Side-chain swaps in an antibody against YgiN

Target, the quinol monooxygenase YgiN: MIVRTACLEGTVKPEDIDRFDAFIASEVVPLMKRFPGVRSVRVMRAQAVEDNGPMLHMTFESVYDTVDAMDHAFAHPVRQMLKRKMAEAMPLFEGRLFHITQKLLADEPVLATPELRGTDGSQES

Starting antibody Fv, each chain numbered sequentially: VH: QVQLVQSGAEVKKPGASVKVSCKASGYTFTSFSLNWVRQAPGQGLEWMGEIWPYFGFAYYDEKFQGRVTMTRDTSISTAYMELSRLRSDDTAVYYCARRPSIRRFVLAYWGQGTTVTVSS VL: DIQMTQSPSFLSASVGDRVTITCRASQSISNYLAWYQQKPEKAPKRLIYKASNLASGVPSRFSGSGSGTEFTLTISSLQPEDFATYYCQQRYKKPWTFGQGTKLEIK

Predicted starting complex, target first:
Amino acid sequence: MIVRTACLEGTVKPEDIDRFDAFIASEVVPLMKRFPGVRSVRVMRAQAVEDNGPMLHMTFESVYDTVDAMDHAFAHPVRQMLKRKMAEAMPLFEGRLFHITQKLLADEPVLATPELRGTDGSQES
Amino acid sequence: QVQLVQSGAEVKKPGASVKVSCKASGYTFTSFSLNWVRQAPGQGLEWMGEIWPYFGFAYYDEKFQGRVTMTRDTSISTAYMELSRLRSDDTAVYYCARRPSIRRFVLAYWGQGTTVTVSS
Amino acid sequence: DIQMTQSPSFLSASVGDRVTITCRASQSISNYLAWYQQKPEKAPKRLIYKASNLASGVPSRFSGSGSGTEFTLTISSLQPEDFATYYCQQRYKKPWTFGQGTKLEIK
């Protein structure tokens, strides 16, 4: 599987953060979900940047089965709709925009401990 | 190195339009907004607007609303500013400019400027 | 729009003098203020960002201070190359308005 991530590296001023987040959630995320073949979307605002890491403000992840599926999705008119909506928010942001395409190596759920699952019995045979 | 190279001087009549180009090199063109700033002779600097080349959409100062259009061609890393229905008080040097990298709220990279003269 | 007013508009000084240029915002801009130097027929050149941070390659005789609505640019000992026009610009809220400029000339 492939993850396409858009990265906003920089700043939204503190007084604008709530308005920016609200706009992303209400106007941008619904469009991200309409890309053909997209499996899931995730948008995250950085809580803290540690170890002098990149000053990421927000990341936008979209998951596809393959690069070909992603390329097909990116040809759909919804991409221009997304760009238009995102552009409405960009006046509140100063910094750098860049993208990463990643191969998903693992996506494993973490289940409850096995002892919780098997506490009420053993089998006879 | 980051460079912004603008088109040459223009002489126009009132009522005409002008389109100034700004070719960027030395960085990923779509990663930063480009600003347009003008300066009338003997006057101060005036911010006109900005375009994010990735999105292809611009934000304009309201005093230019309806007369300015900012566009770009990402295949040649070039931004454009078009000003229509020109008046004599649009005579100015027009600059494109870009911020430095992260955390610095300032315009660091400037084009050489394009002189536009509007006269009858 | 946030109006930026510089004072003085014109300043005459001698090499070696200490000069101060003031920039006043019509509303609070926190510390989102930039200073530029411009020489005749040249593009502006950055000096200061976020009110007090010296840009790369700018001599240490330049300093900036202030927050809220009042900001200053100080040149501690003028050099011949410092005779220019100086502009402030607020970076708090679009449009990114400039001050009207301060022309610094040799006395």
């Amino acid at each position: 599987m492939i993850v396409r991530t858009a990265c906003l590296e920089g700043t939204v001023k503190p007084e604008d953060i709530d308005r920016f987040d609200a706009f992303i959630a209400s106007e941008v995320v619904p469009l991200m979900k309409r890309f053909p073949g997209v499996r899931s979307v995730r948008v995250m605002r950085a809580q803290a940047v540690e170890d002098n890491g990149p000053m990421l403000h927000m990341t936008f992840e979209s998951v596809y089965d393959t690069v070909d599926a992603m390329d097909h999705a990116f040809a759909h008119p919804v991409r221009q709709m997304l760009k238009r909506k995102m552009a409405e928010a960009m006046p509140l942001f100063e910094g750098r925009l860049f993208h990463i395409t990643q191969k998903l190596l693992a996506d494993e759920p973490v289940l409850a401990t096995p002892e919780l699952r098997g506490t009420d019995g053993s089998q006879e045979s | 190195q980051v460079q912004l190279v603008q088109s040459g001087a223009e002489v126009k009549k009132p009522g005409a339009s002008v389109k100034v180009s700004c070719k960027a090199s030395g960085y990923t063109f779509t990663s930063f907004s480009l600003n347009w700033v003008r300066q009338a002779p003997g006057q101060g600097l005036e911010w006109m607007g900005e375009i994010w080349p990735y999105f292809g959409f611009a934000y304009y100062d309201e005093k230019f609303q309806g007369r300015v259009t900012m566009t770009r061609d990402t295949s040649i890393s070039t931004a454009y500013m078009e000003l229509s229905r020109l008046r004599s008080d649009d005579t100015a040097v027009y600059y494109c400019a870009r911020r430095p990298s992260i955390r610095r709220f300032v315009l660091a990279y400037w084009g050489q400027g394009t002189t536009v003269t509007v006269s009858s | 729009d946030i109006q930026m007013t510089q004072s003085p508009s014109f300043l005459s000084a001698s090499v070696g003098d200490r000069v101060t240029i003031t920039c006043r915002a019509s509303q609070s801009i926190s510390n989102y203020l930039a200073w530029y130097q411009q020489k005749p027929e040249k593009a502006p050149k950055r000096l200061i960002y976020k009110a007090s941070n010296l840009a790369s390659g700018v001599p240490s005789r330049f300093s900036g201070s202030g927050s809220g609505t009042e900001f200053t640019l100080t040149i501690s000992s003028l050099q011949p190359e410092d005779f220019a026009t100086y502009y402030c610009q607020q970076r708090y809220k679009k449009p990114w308005t400039f001050g009207q400029g301060t022309k610094l000339e040799i006395k």

All structures and binding effects here are computed predictions, not experimental observations.

1. Heavy p.Tyr59Phe/p.Arg99Trp with light p.Lys94Gly is a far poorer predicted binder than the start. Originally, heavy Arg99 forms a salt bridge with target Glu94, while heavy Tyr59 rests against target Pro91 and light Lys94 hydrogen-bonds to that proline's backbone. The swaps remove two positive charges and add bulk beside the acid, but the mutant cannot be placed reliably, so its contacts are unknown.

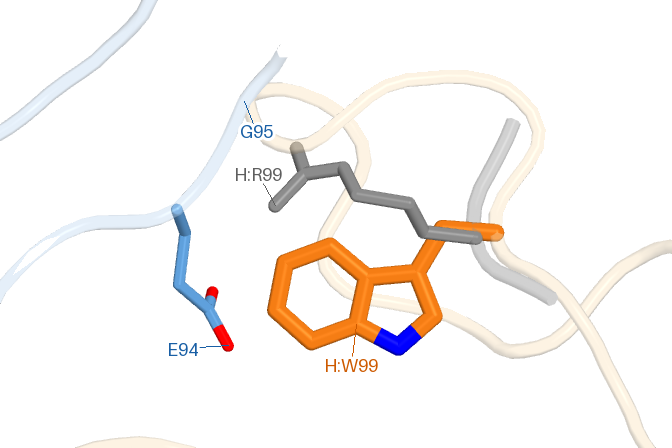
Heavy p.Arg99Trp overlaid on the earlier pose, with the old side chain gray, the new one orange, and target Glu94 and Gly95 blue. Only one of the repeated predictions is pictured each time, with dashes for its possible hydrogen bonds; the text goes by what most predictions agree on, which may be fewer bonds.

2. Heavy p.Trp52Val/p.Tyr54Leu with light p.Tyr32Phe gives a much poorer predicted binder. Heavy Trp52 normally covers target Met90 and Phe93, heavy Tyr54 hydrogen-bonds to target His99, and light Tyr32 lies against target Lys13. No dependable binding geometry emerges. The smaller aliphatic side chains probably cover less surface, and leucine cannot supply that hydrogen bond.

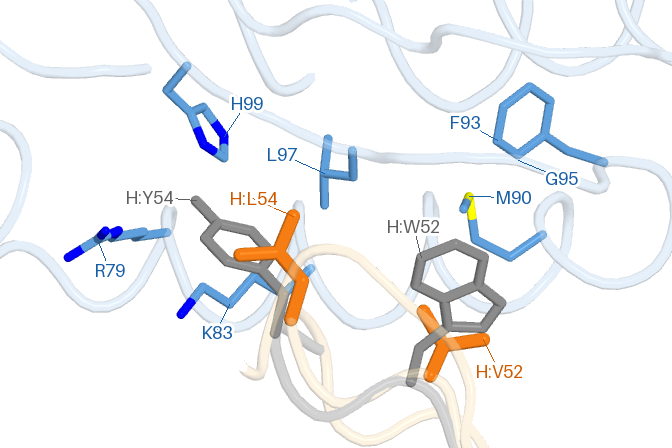
Heavy p.Trp52Val/p.Tyr54Leu overlaid on the earlier pose, near target Met90, Phe93 and His99.

3. Heavy p.Phe55Val/p.Phe105Trp with light p.Lys94Ile leaves predicted binding about unchanged. Heavy Val55 keeps target Lys83 and Ala87 but gives up Met86, Met90 and Leu97. Light Ile94 loses the hydrogen bond to target Pro91, and light Arg91 its salt bridge to target Glu94. Gains may offset this: heavy Trp105 reaches target Phe93 and makes a backbone hydrogen bond to Glu94, while heavy Tyr54 bonds to target Arg79 and Lys83. The start remains the best design so far.

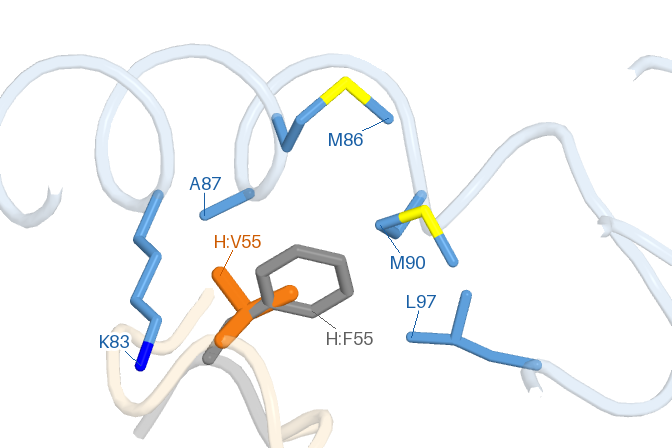
Heavy p.Phe55Val among target Lys83, Met86, Ala87, Met90 and Leu97.

4. With heavy p.Phe57Tyr/p.Ile102Leu and light p.Tyr32Arg/p.Tyr92Phe, the antibody is a far poorer predicted binder. Before the swaps, heavy Phe57 meets target Arg84 and Ala87, and heavy Ile102 meets target Glu9 and Met55. The new arrangement is uncertain, but light Arg32 may repel target Lys13, and light Phe92 has no hydroxyl to offer target Glu15.

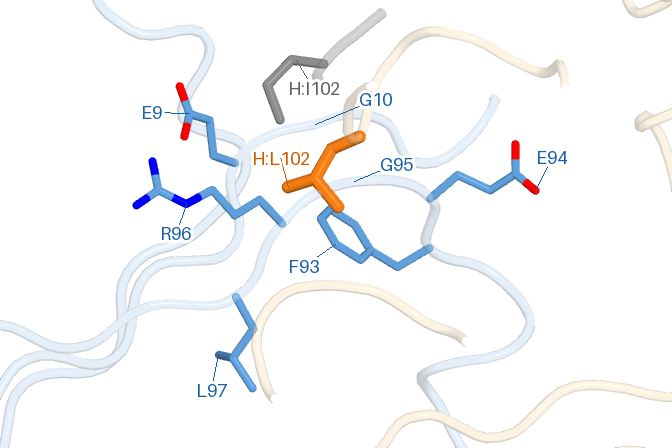
Heavy p.Ile102Leu overlaid on the earlier pose, near target Glu9, Gly10 and Glu94.

5. Heavy p.Phe32Val/p.Phe105Ile with light p.Arg91Lys makes a much poorer predicted binder. Two rings disappear: heavy Phe32 from target Arg96, and heavy Phe105 from target Thr11 and Glu94. Light Lys91 keeps its charge but may not reproduce arginine's salt bridge to target Glu94. Without a trustworthy model of this complex, the cause stays open.

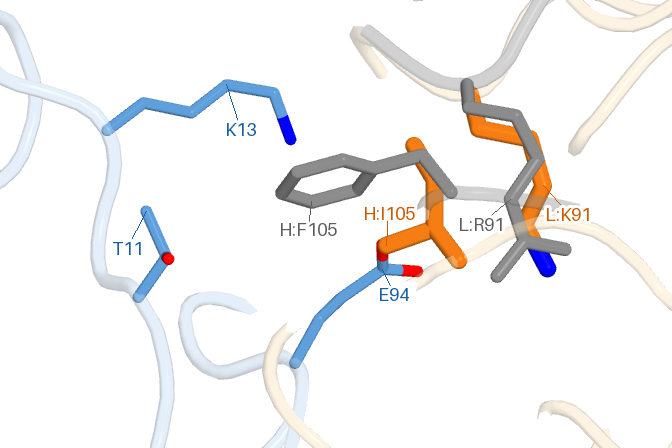
Heavy p.Phe105Ile and light p.Arg91Lys overlaid on the earlier pose, beside target Thr11, Lys13 and Glu94.

6. Heavy p.Ser33Ala/p.Ser101Thr/p.Arg103Lys with light p.Lys93Asp is a better predicted binder. Light Asp93 forms a salt bridge with target Arg19, where lysine had no steady partner. Heavy Thr101 now grazes target Glu94 and Gly95, heavy Lys103 stays against target Met55, and heavy Ala33 makes no lasting contact. The new charge pair may help outweigh lost hydrogen bonds to target Glu15 and Pro91, although no swap is tested alone. All four are carried forward.

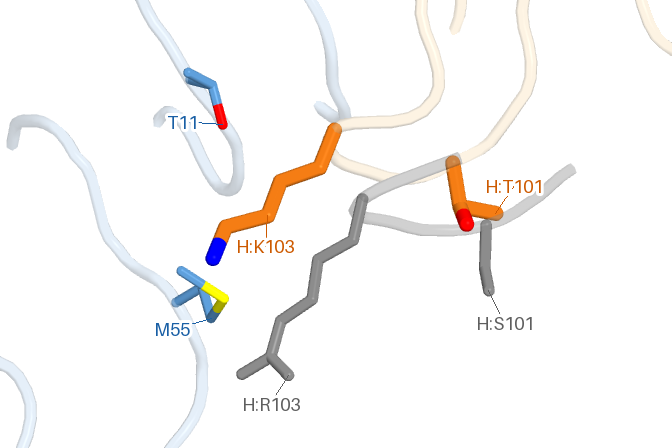
Heavy p.Ser101Thr/p.Arg103Lys with target Thr11 and Met55.

7. Heavy p.Thr101Val with light p.Tyr32Phe/p.Tyr92Arg yields a poorer predicted binder than mutant 6. Heavy Val101 remains peripheral, and light Phe32 still meets target Lys13. Light Arg92 gains salt bridges to target Glu15 and Asp16, but loses the backbone hydrogen bond to target Lys13 and approaches target Arg19. On a patch of mixed charge, repulsion may cancel the benefit of new ion pairs.

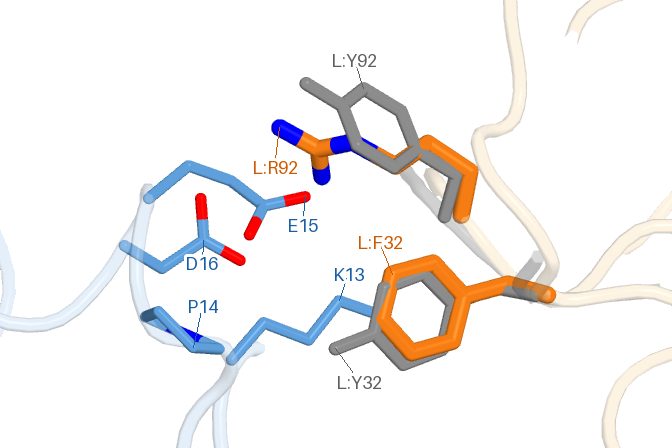
Light p.Tyr32Phe/p.Tyr92Arg beside target Lys13, Pro14, Glu15 and Asp16.

8. Combining heavy p.Phe57Lys/p.Lys103Arg with light p.Ser30Gly produces a far poorer predicted binder. Heavy Phe57 lies along a target helix at Lys83, Arg84 and Ala87, whereas lysine keeps only Ala87, plausibly because the two basic residues repel it. Heavy Arg103 still contacts target Met55, and light Gly30 loses a glancing contact with target Glu15.

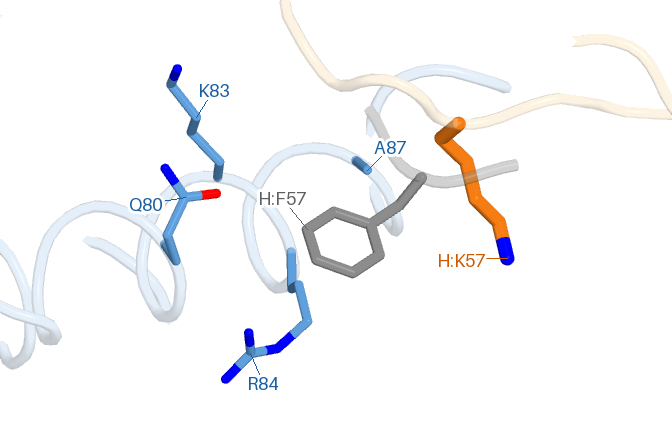
Heavy p.Phe57Lys with target Gln80, Lys83, Arg84 and Ala87.

9. Heavy p.Ser31Gly/p.Trp52Leu/p.Tyr59Phe is a much poorer predicted binder. Heavy Ser31 uses both backbone and side chain to bond to the backbone of target Leu97, in a strand, and glycine lacks the hydroxyl. Heavy Leu52 probably covers target Met90 and Phe93 less well than tryptophan, while heavy Tyr59 has only a faint contact with target Pro91 to lose. The mutant's placement is unresolved.

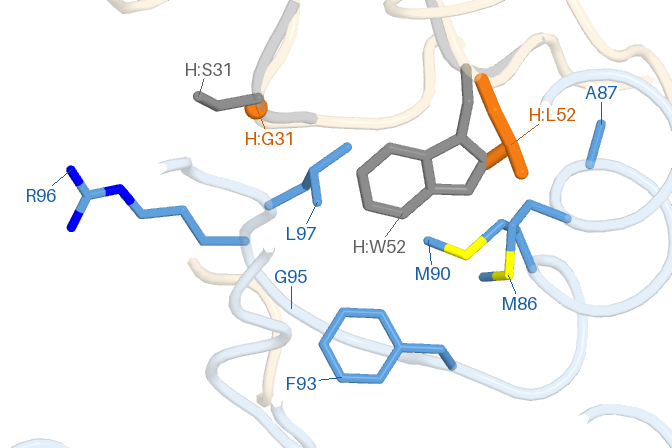
Heavy p.Ser31Gly/p.Trp52Leu overlaid on the earlier pose, near target Met90, Phe93 and Leu97.

10. Heavy p.Arg99Leu/p.Pro100Ile/p.Leu107Lys makes a far better predicted binder than mutant 6. Heavy Leu99 surrenders the salt bridge to target Glu94, heavy Ile100 settles against target Gly95 where proline only brushed Glu94, and heavy Lys107 has no steady partner. Their neighbours change too: heavy Thr101 gains a backbone hydrogen bond to target Glu94, heavy Ile102 leans on that same residue, and heavy Arg104 pairs with target Glu9. Heavy Phe105 leaves target Thr11, Lys13 and Glu94. The gain probably reflects a refitting of the whole CDR-H3 loop, and this becomes the best design so far.

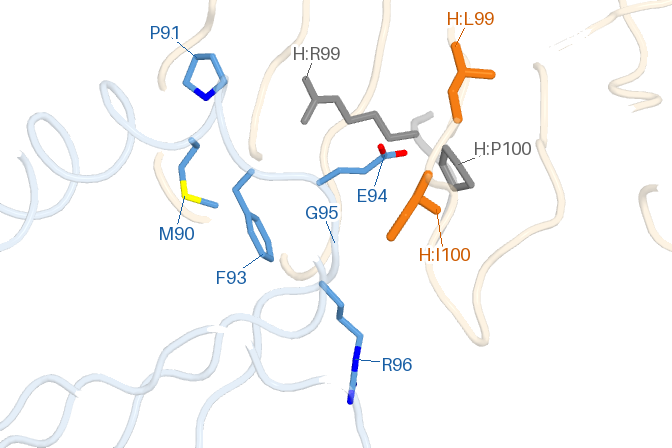
Heavy p.Arg99Leu/p.Pro100Ile near target Phe93, Glu94, Gly95 and Arg96.

11. With heavy p.Trp52Pro/p.Tyr59Lys/p.Leu99Phe/p.Ile100Pro, the result is a far poorer predicted binder. The swaps replace heavy Trp52 against target Met90 and Phe93, heavy Tyr59 against target Pro91, and heavy Ile100 against target Gly95. No reliable complex shows what follows, though proline could distort the backbone at heavy 52 and phenylalanine could crowd heavy 99.

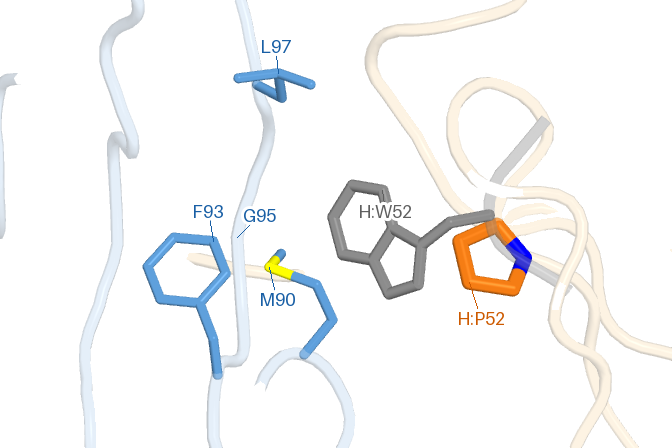
Heavy p.Trp52Pro with target Met90, Phe93, Gly95 and Leu97.

12. Heavy p.Phe55Asn/p.Phe57Met with light p.Asp93Asn gives a much poorer predicted binder. Heavy Asn55 retains target Lys83 but abandons the nonpolar Met86, Ala87, Met90 and Leu97. Heavy Met57 touches only target Ala87, losing Gln80, Lys83 and Arg84. Light Asp93, by now paired with target Lys13, trades that salt bridge for asparagine's hydrogen bond. Reduced burial of the helix is a likely contributor.

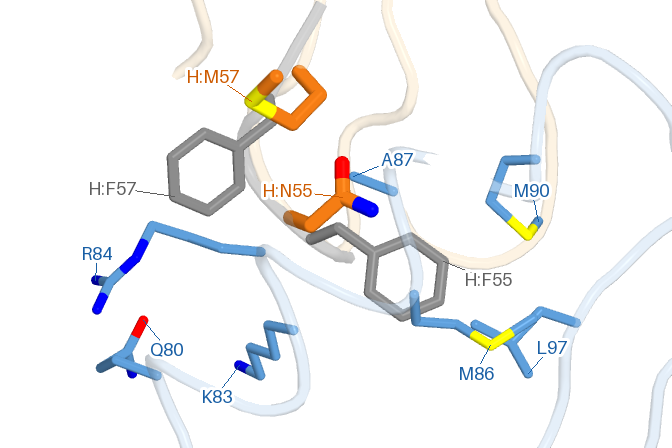
Heavy p.Phe55Asn/p.Phe57Met among target Lys83, Arg84, Met86, Ala87 and Met90.

13. Heavy p.Phe55His/p.Tyr59Phe/p.Lys103Arg with light p.Lys94Asn is a far poorer predicted binder. Histidine keeps a ring at heavy 55 but may be too polar for target Met86, Met90 and Leu97. The other swaps alter residues touching target Pro91 and Met55, and the mutant's contacts are too uncertain to separate these effects.

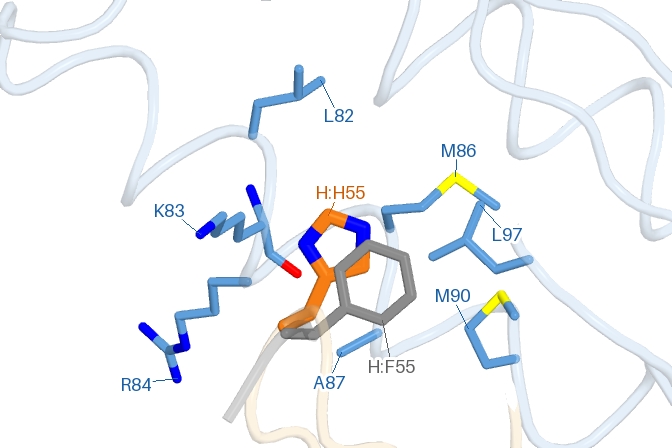
Heavy p.Phe55His overlaid on the earlier pose, near target Met86, Met90 and Leu97.

14. Heavy p.Ile100Asn/p.Thr101Met/p.Lys103Arg yields a poorer predicted binder. Heavy Asn100 touches target Glu94 instead of Gly95, and heavy Met101 keeps the backbone hydrogen bond to target Glu94 but loses the one from threonine's hydroxyl. Heavy Arg103 adds hydrogen bonds to target Asn52 and Gly53, apparently too little to compensate.

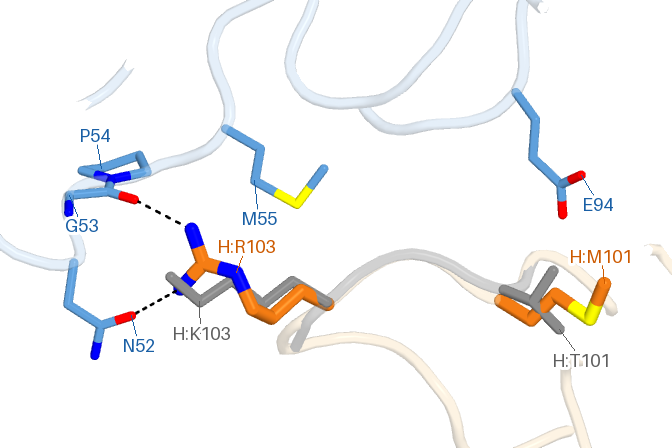
Heavy p.Thr101Met/p.Lys103Arg with target Asn52, Gly53, Met55 and Glu94.

The best design overall is mutant 10, a far better predicted binder than the start, with a confidently modelled interface. It carries heavy p.Ser33Ala/p.Arg99Leu/p.Pro100Ile/p.Ser101Thr/p.Arg103Lys/p.Leu107Lys and light p.Lys93Asp.

Final sequence: VH: QVQLVQSGAEVKKPGASVKVSCKASGYTFTSFALNWVRQAPGQGLEWMGEIWPYFGFAYYDEKFQGRVTMTRDTSISTAYMELSRLRSDDTAVYYCARLITIKRFVKAYWGQGTTVTVSS VL: DIQMTQSPSFLSASVGDRVTITCRASQSISNYLAWYQQKPEKAPKRLIYKASNLASGVPSRFSGSGSGTEFTLTISSLQPEDFATYYCQQRYDKPWTFGQGTKLEIK

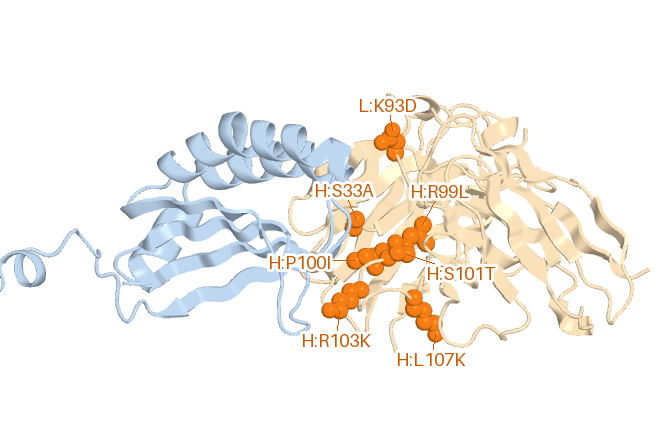
The final complex, with the target pale blue, the antibody pale orange, and side chains that differ from the start as orange spheres.

Although the swaps are only tested in groups, the predictions favor an aromatic CDR-H2: heavy Trp52, Tyr54, Phe55 and Phe57 over the target's Arg79 to Met90 stretch and nearby Phe93, Leu97 and His99. Valine at heavy 55 is tolerated in one combination. They also favor aliphatic residues at heavy 99, 100 and 102, hydroxyls at heavy 31 and 101 for target Leu97 and Glu94, and arginines at heavy 104 and light 91 for target Glu9 and Glu94. Light Tyr32, Tyr92 and Asp93 suit the patch around target Lys13. The predictions argue against shrinking heavy 52, polar residues at heavy 55, aromatic bulk at heavy 99, and positive charge beside basic target residues at heavy 57, light 32 or light 92.